# Mutations in a minibinder designed against a RelE/ParE family toxin

The target is a type II toxin-antitoxin system toxin of the RelE/ParE family, from Desulfovibrionaceae, and the sequence shown may be one domain of it. The binder is a 94-residue miniprotein.

Target sequence: MKILYWVGDAKENLREFRGTVQDEAGTTLRKIQYGQTPVSACPLNNLAKGVTGVYELKIDHDKETYRVVYVAKLAKGVYVLHAFLKKSKSGIGIPPKDKDIILRRYKMARQHDGA

Starting binder: SPETEAFFSDDNPDFISLNKKPSEEEKKKLDKYIDELIKSGKLKKLSEKARKILRAIFSDFFSLTGNKEERLENFRKYIFSEENKELILELIAQ

Predicted structure:
């Protein structure tokens, strides 16, 4: 079973979500620690040049979609980079604030892993 | 649920938090550095919202191991890199 690394305030952000969202996230992250790729996980392919292996979990509750972004292909374990609510009116793609967080924490995860 | 509380507990042996935070001294050094960038023309004058964004970016780089010079240098490299430049300008234009 892989170690799970919480990068920055990713855990605190996830802990602020509704309890049912936290329950689903915890169950799913545990599966990822065992090496699974859940059906709710989608790759994030358009973040930046050379950024690979980043996935997001989509967790629906009512008309809201919660996102948990992680990297699981690094040698030391699973790195949870960010968790956020994507509002239905935010348009297509990842909002700039969340994209900034994901990109810099991806770099932090790679530095920590030695990749 | 009790299972969820156990999973997210700070005592959970299966995870490690990479969330080291800057001291008040280090926060002051960042604010001074931002002021210097504005005075030199490398940054526009910033709203308080934009300053909060830059502080959040710096706080994330503080989670990396290393000396304080590396943390400021990593922050500088990130905000001025060609890869991130347009994104950062968009974020701080608020």
């Amino acid at each position: 079973m892989k170690i799970l690394y919480w990068v920055g305030d990713a855990k605190e952000n996830l802990r602020e979500f509704r309890g049912t969202v936290q329950d689903e996230a915890g169950t799913t992250l545990r599966k990822i620690q065992y090496g699974q790729t859940p059906v709710s996980a989608c790759p994030l392919n358009n973040l930046a040049k050379g950024v690979t292996g980043v996935y997001e979990l989509k967790i629906d509750h009512d008309k809201e979609t919660y996102r948990v972004v992680y990297v699981a292909k690094l040698a030391k374990g699973v790195y949870v980079l960010h968790a956020f609510l994507k509002k239905s009116k935010s348009g297509i793609g990842i909002p700039p604030k969340d994209k900034d967080i994901i990109l810099r924490r991806y770099k932090m995860a790679r530095q920590h892993d030695g990749a | 649920s009790p299972e969820t509380e156990a999973f997210f507990s700070d005592d959970n042996p299966d995870f490690i938090s990479l969330n080291k935070k800057p001291s008040e001294e280090e926060k002051k050094k960042l604010d001074k550095y931002i002021d210097e960038l504005i005075k030199s023309g490398k940054l526009k004058k910033l709203s308080e919202k934009a300053r909060k964004i830059l502080r959040a970016i710096f706080s994330d780089f503080f989670s990396l191991t290393g000396n304080k010079e590396e943390r400021l240098e990593n922050f500088r490299k990130y905000i001025f890199s060609e890869e991130n430049k347009e994104l950062i300008l968009e974020l701080i234009a608020q």

The site comprises the target's N-terminal strand (around L4 to V7), the helical surface from K11 to Q33, and the C-terminal helix from D100 to H112. All structures and changes in binding come from computational prediction, not from laboratory measurement. Each variant is made from the best design so far and compared with it.

## I16L/L64Y

Binder I16 lies in a strand that forms backbone hydrogen bonds with target L4 and W6, and its side chain rests on target I3 and Y5. Binder L64, in helix 3, contacts target M108 and Q111. The variant is predicted to bind far worse and is dropped. No reliable complex emerges, so the loss could stem from either altered branching in the strand or added bulk on the helix.

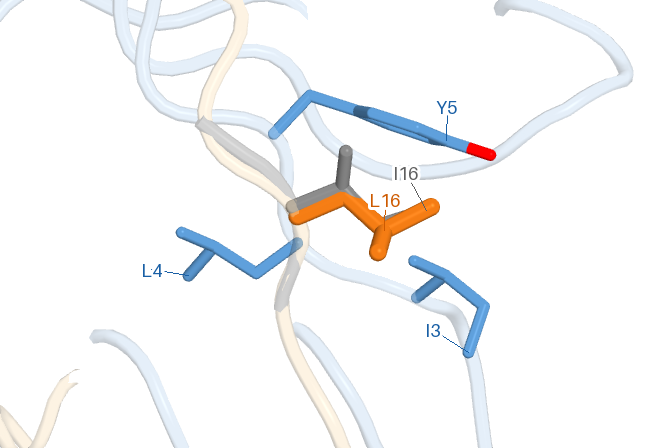
I16L beside target I3, L4 and Y5, with the old side chain in gray, the new one in orange and target residues in blue. In every panel, a dashed line is a polar contact in that particular model; only those that persist from model to model count as bonds in the text.

## F7M/F15Y

Binder F7, in helix 1, lies against target G26, L29 and R30, while binder F15, in the strand, contacts target L4, W6 and K11. The pair is predicted to improve binding and becomes the best design so far. M7 contacts target W6, L14 and G26 and makes a backbone hydrogen bond to W6. Y15 stays on target L4 and gains a hydrogen bond to Q33. A flexible methionine and an added hydroxyl may suit this partly polar surface, although their contributions cannot be separated.

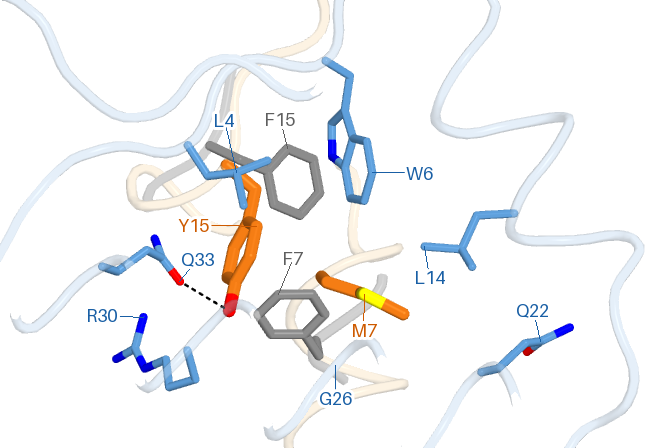
F7M and F15Y among target L4, W6, L14, G26, R30 and Q33.

## L18E/E90I

Binder L18 contacts target Y5 and H112 and pairs through its backbone with W6 and G8. Binder E90, in helix 5, touches target P96. These mutations are predicted to be severely damaging and are discarded. The binder has no dependable placement, plausibly because a carboxylate is poorly suited to the space between the target's rings.

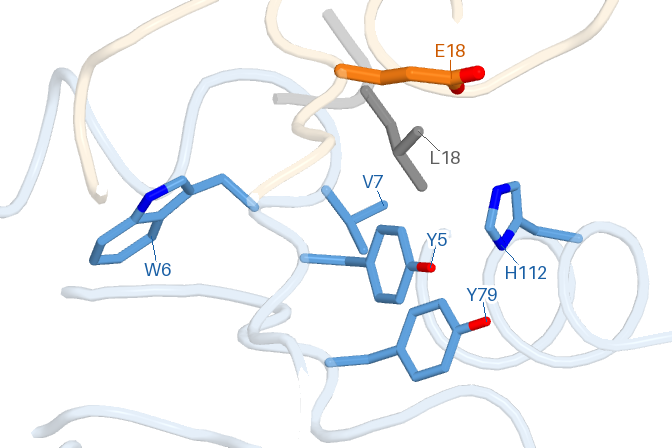
L18E, laid onto the earlier design's pose, near target Y5, W6, V7, Y79 and H112.

## I16V/L91E

Binder I16 covers target I3 and Y5, and binder L91, in helix 5, meets target P96, K97 and D100. Predicted binding is weaker, and neither mutation is kept. V16 retains the same partners, but E91 only grazes target K97, and binder L18 loses its backbone bond to target G8. Reduced nonpolar coverage at either position could be responsible, as could an acid placed near target D100.

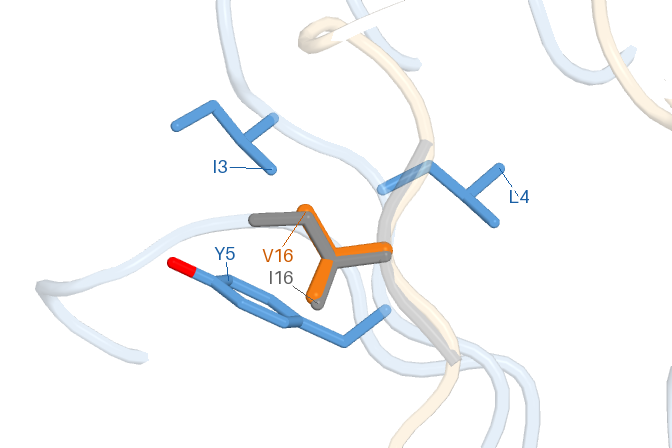
I16V beside target I3, L4 and Y5.

## D14L/N84Q

Binder D14, just before the strand, forms a salt bridge with target R30, contacts M1 and makes backbone hydrogen bonds to L4 and Q33. Binder N84 only brushes target K107. By the model, the variant is less likely to bind, and it is set aside. The new leucine preserves the backbone bonds but cannot pair with target R30, and Q84 makes no lasting contact. The missing salt bridge is a likely cause, though binder N19 also loses hydrogen bonds to target G8 and E12.

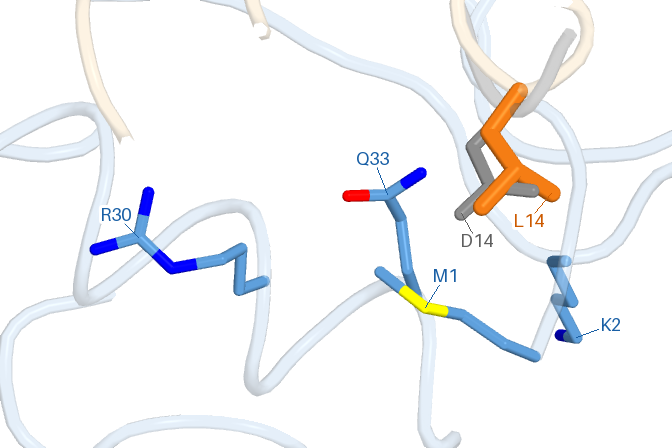
D14L with target M1, K2, R30 and Q33.

## M7L/I16K

Binder M7 sits against target W6, L14 and G26, and binder I16 against target I3 and Y5. The mutations are predicted to be tolerated, with binding about unchanged, and the best design so far stands. L7 holds on to target W6 and exchanges its other partners for L29. K16 keeps the strand pairing and side-chain contacts, perhaps because the hydrocarbon part of lysine can stand in for isoleucine here.

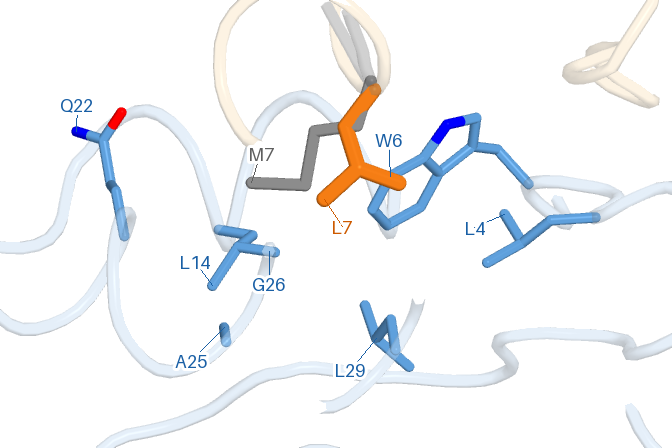
M7L among target W6, L14, G26 and L29.

## F8D/Y15W

Binder F8, in helix 1, rests on target K11, L14, R15 and Q22. Binder Y15 contacts target L4 and hydrogen-bonds to Q33. The changes are predicted to impair binding greatly and are not retained. The model finds no convincing arrangement of the chains. Aspartate probably cannot replace a ring lying on leucine and the stems of long polar side chains, and tryptophan may be too large at position 15.

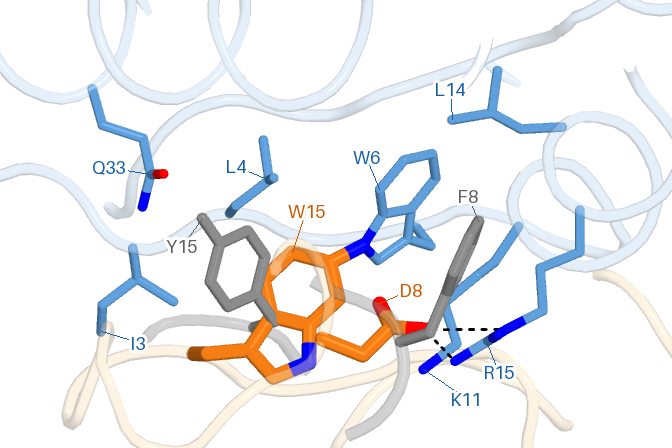
Y15W and F8D with target L4, W6, K11, L14, R15 and Q33.

## K42E/R71Y

Neither binder K42, in a loop, nor binder R71, in helix 4, contacts the target consistently. The variant is predicted to bind more tightly, and both mutations are carried forward. The new residues also stay off the interface. Elsewhere, binder L64 gains contact with target H112, while binder F61, Y78 and L87 lose interactions with target R104, D100 and P96, respectively. These shifts do not explain the gain, which might reflect the binder's fold or a more negative charge opposite a basic target.

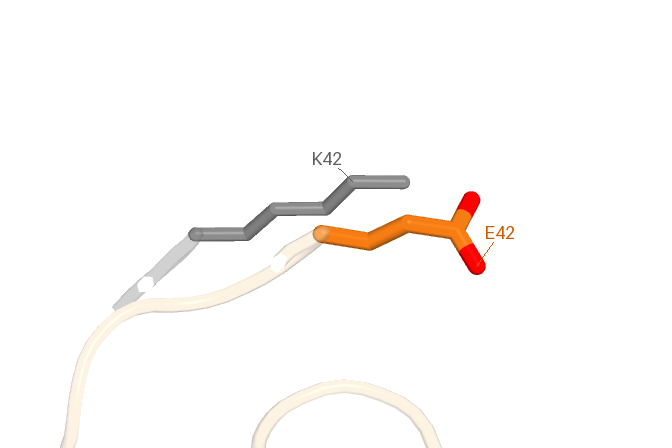
K42E, with no target residue close enough to be drawn.

## L18E/D60G

Binder L18 lies against target Y5 and H112. Binder D60, in helix 3, forms salt bridges with target R104 and R105 and touches M108. A much lower predicted likelihood of binding rules this variant out. As with the earlier L18E variant, the complex is poorly defined. Besides the charge introduced at position 18, glycine removes the acid facing the arginines and may loosen the helix.

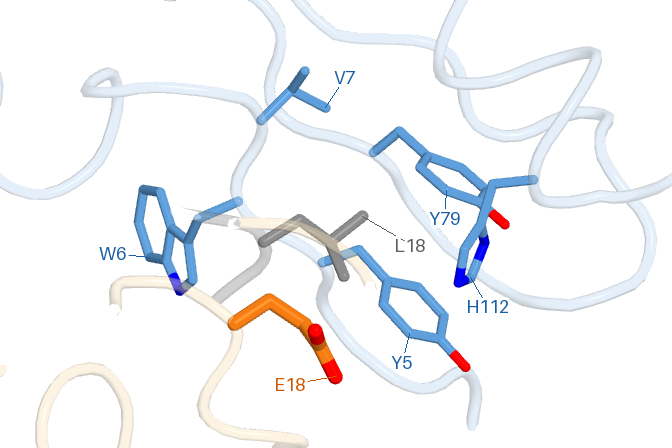
L18E near target Y5, W6, V7, Y79 and H112.

## Y15W/N19F

Binder Y15 contacts target L4 and Q33, and binder N19, just past the strand, hydrogen-bonds to target E12 and the backbone of G8. The variant is predicted to bind much more weakly and is abandoned. Both Y15W variants lack a trustworthy binding mode, which suggests a poor fit for the larger ring. However, phenylalanine at position 19 also gives up side-chain hydrogen bonding.

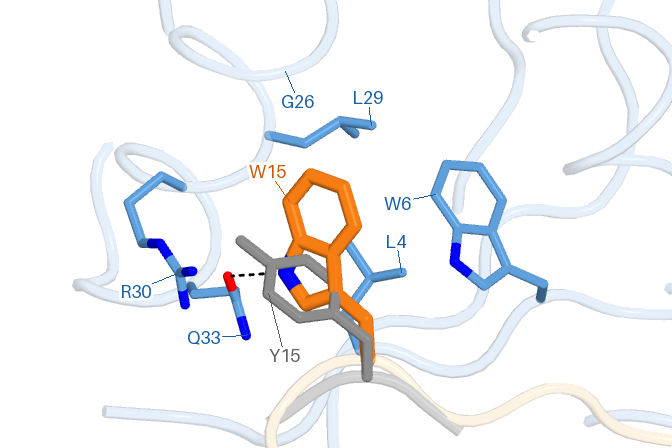
Y15W among target L4, W6, G26, L29, R30 and Q33.

## L18F/D60G

Binder L18 meets target Y5 and H112, and binder D60 pairs with target R104 and R105. Binding is predicted to be far worse, so the best design so far is unchanged. The model cannot place the binder with any certainty. Phenylalanine keeps position 18 nonpolar but may crowd it, or the loss of the D60 salt bridges may suffice by itself.

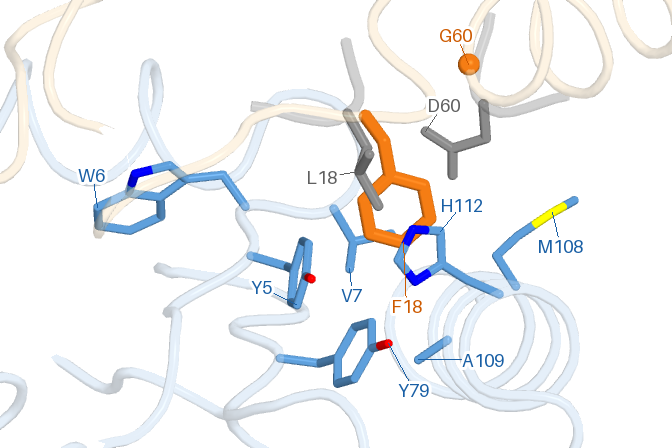
L18F and D60G with target Y5, Y79, M108 and H112.

## T4V/D60W

Binder T4, in helix 1, hydrogen-bonds to target D23 and the backbone of Q22, while binder D60 engages target R104, R105 and M108. The pair is predicted to be highly damaging and is rejected. V4 touches target Q22 and D23 without hydrogen bonds, and W60 contacts only target M108. Nonpolar contact apparently does not compensate for the lost polar interactions, and every variant lacking D60 has fared much worse.

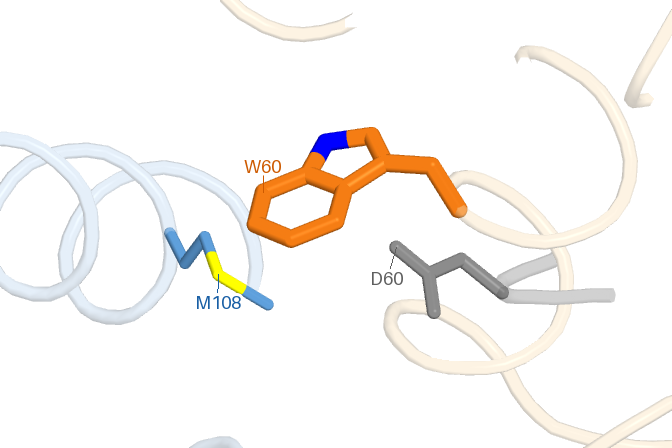
D60W near target M108, with the old binder laid onto the new pose.

## Y15L/L87Y

Binder Y15 rests on target L4 and hydrogen-bonds to Q33, whereas binder L87 now has no persistent target partner. The model rates this variant far less likely to bind, and it is not adopted. L15 reaches only target L4, and Y87 adds a hydrogen bond to the backbone of target D100. Together with the Y15W variants, this suggests that position 15 needs a ring of moderate size, although Y87 may share the responsibility.

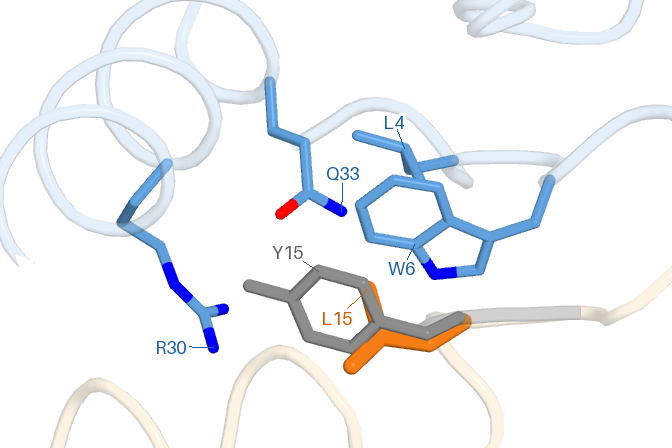
Y15L with target L4, W6, R30 and Q33.

## M7L/I16K with E42 and Y71 present

In the best design so far, binder M7 contacts target W6, L14, Q22 and G26, and binder I16 covers target I3 and Y5. Here the pair is predicted to impair binding severely and is discarded. L7 shifts from target L14 and Q22 toward L29, while K16 keeps the isoleucine's contacts. A similar shift accompanied the earlier neutral result, so the contacts do not account for the difference. Tolerance in one background evidently need not transfer to another.

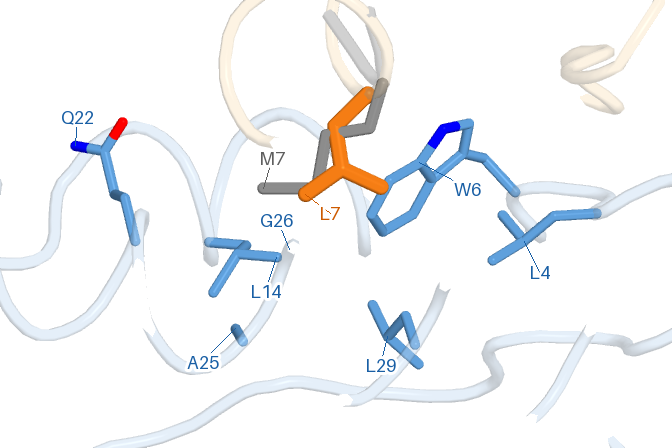
M7L beside target W6, L14, Q22, G26 and L29.

## E3L/L87I

Binder E3, in helix 1, lies against target G26, T27 and R30, and binder L87 makes no regular contact. These mutations are predicted to be advantageous and join the best design so far. L3 keeps the same partners, I87 lightly touches target D100, and binder L18 gains contact with target Y79. Leucine may cover the surface around target G26 and T27 better than glutamate, which had no salt bridge with R30 to lose. Neither mutation is tested alone.

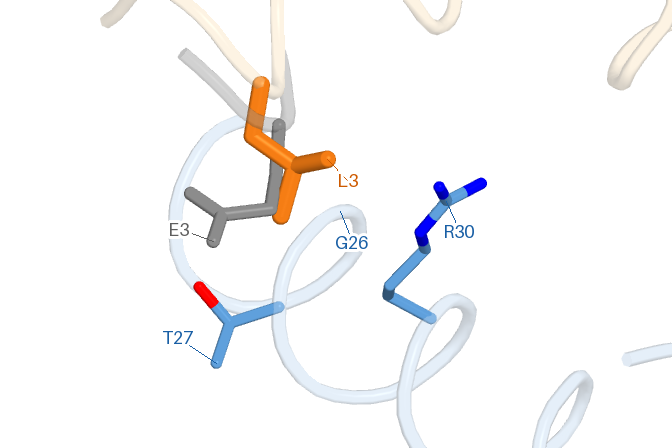
E3L against target G26, T27 and R30.

## E26I/K45P

Binder E26, in helix 2, and binder K45, in a loop, both lack stable target contacts. The variant is predicted to bind worse and is dropped. The replacements also stay clear of the target, so contacts offer no explanation. The lost charges or proline's restricted backbone might disturb the binder's own structure.

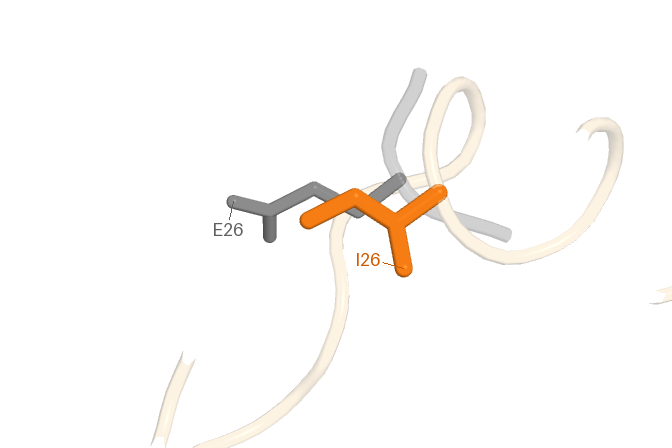
E26I, with no target residue near enough to be shown.

## T4H/I16L

Binder T4 hydrogen-bonds to target D23, and binder I16 rests on target I3 and Y5. Predicted binding is much weaker, and the variant is set aside. H4 keeps the hydrogen bond and adds contact with target Q22, and L16 keeps the strand pairing, but binder N19 loses its hold on target G8. The local contacts explain little. Both I16L variants fare poorly, possibly because β-branched isoleucine better supports the strand.

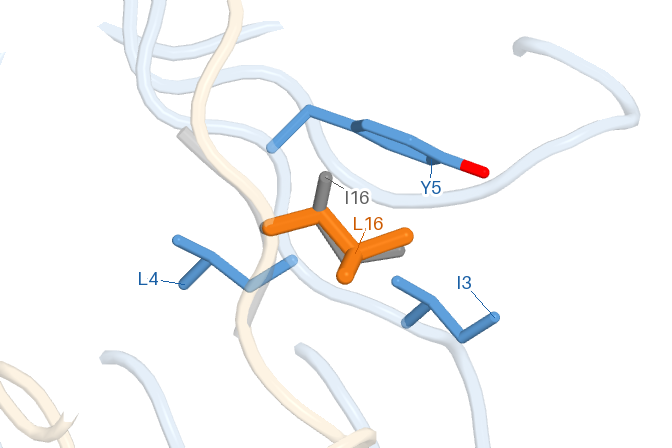
I16L next to target I3, L4 and Y5.

## E26I/L30A

Binder E26 and L30 both lie in helix 2, without sustained contact with the target. The mutations are predicted to be very damaging and are not kept. Neither new residue engages the target, but binder L18 loses its backbone bond to target G8, and binder D60 and L64 lose contact with target R105 and Q111, respectively. Shortening L30 may weaken the binder's internal packing, although E26I, common to both unfavorable variants at position 26, could contribute.

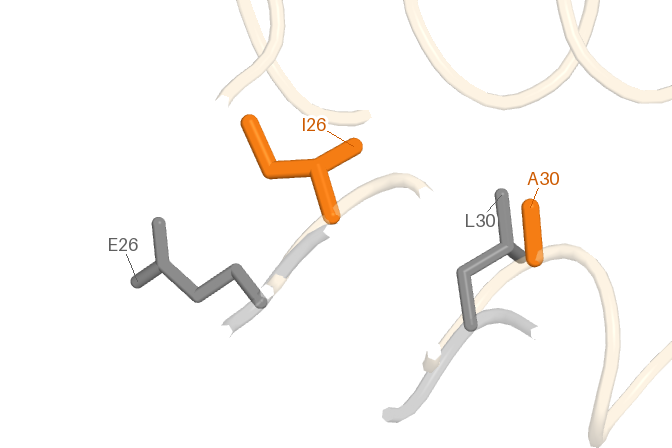
E26I and L30A, with no target residue within drawing range.

## The resulting design

The best design overall carries E3L/F7M/F15Y/K42E/R71Y/L87I. It is predicted to bind far better than the starting binder, and its interface is modelled with confidence.

Final binder: SPLTEAMFSDDNPDYISLNKKPSEEEKKKLDKYIDELIKSGELKKLSEKARKILRAIFSDFFSLTGNKEEYLENFRKYIFSEENKEIILELIAQ

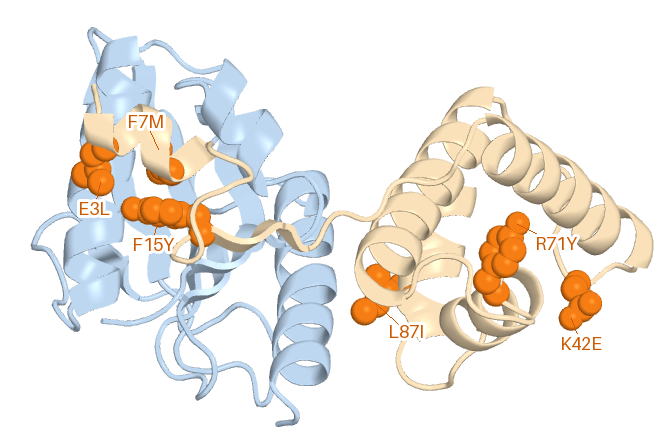
The whole final complex, with the target in pale blue, the binder in pale orange and side chains that differ from the start as orange spheres.

## What the predictions favor

Because the mutations come in pairs, preferences at single positions are inferences. The predictions favor a binder strand, spanning positions 14 to 18, that pairs with the target backbone at L4, W6 and G8. Along it, they favor aspartate at 14 for target R30, tyrosine at 15 for target L4 and Q33, isoleucine at 16 over target I3 and Y5, and leucine at 18 against target Y5, Y79 and H112. Asparagine at 19 adds hydrogen bonds to target G8 and E12.

On helix 1, the favored binder residues are nonpolar L3, M7 and F8, covering the target surface around W6, L14 and G26, with a small hydrogen-bonding T4 facing target D23. The target's C-terminal helix is best served by an acid at binder position 60 for R104 and R105, flanked by nonpolar I57 and L64, with binder L91 touching target D100.

The predictions argue against acids at binder positions 8, 18 and 91, tryptophan or leucine at 15, replacements for I16, and removal of the D14 or D60 salt bridges. Positions away from the interface also need care, since mutations there move predicted binding in both directions.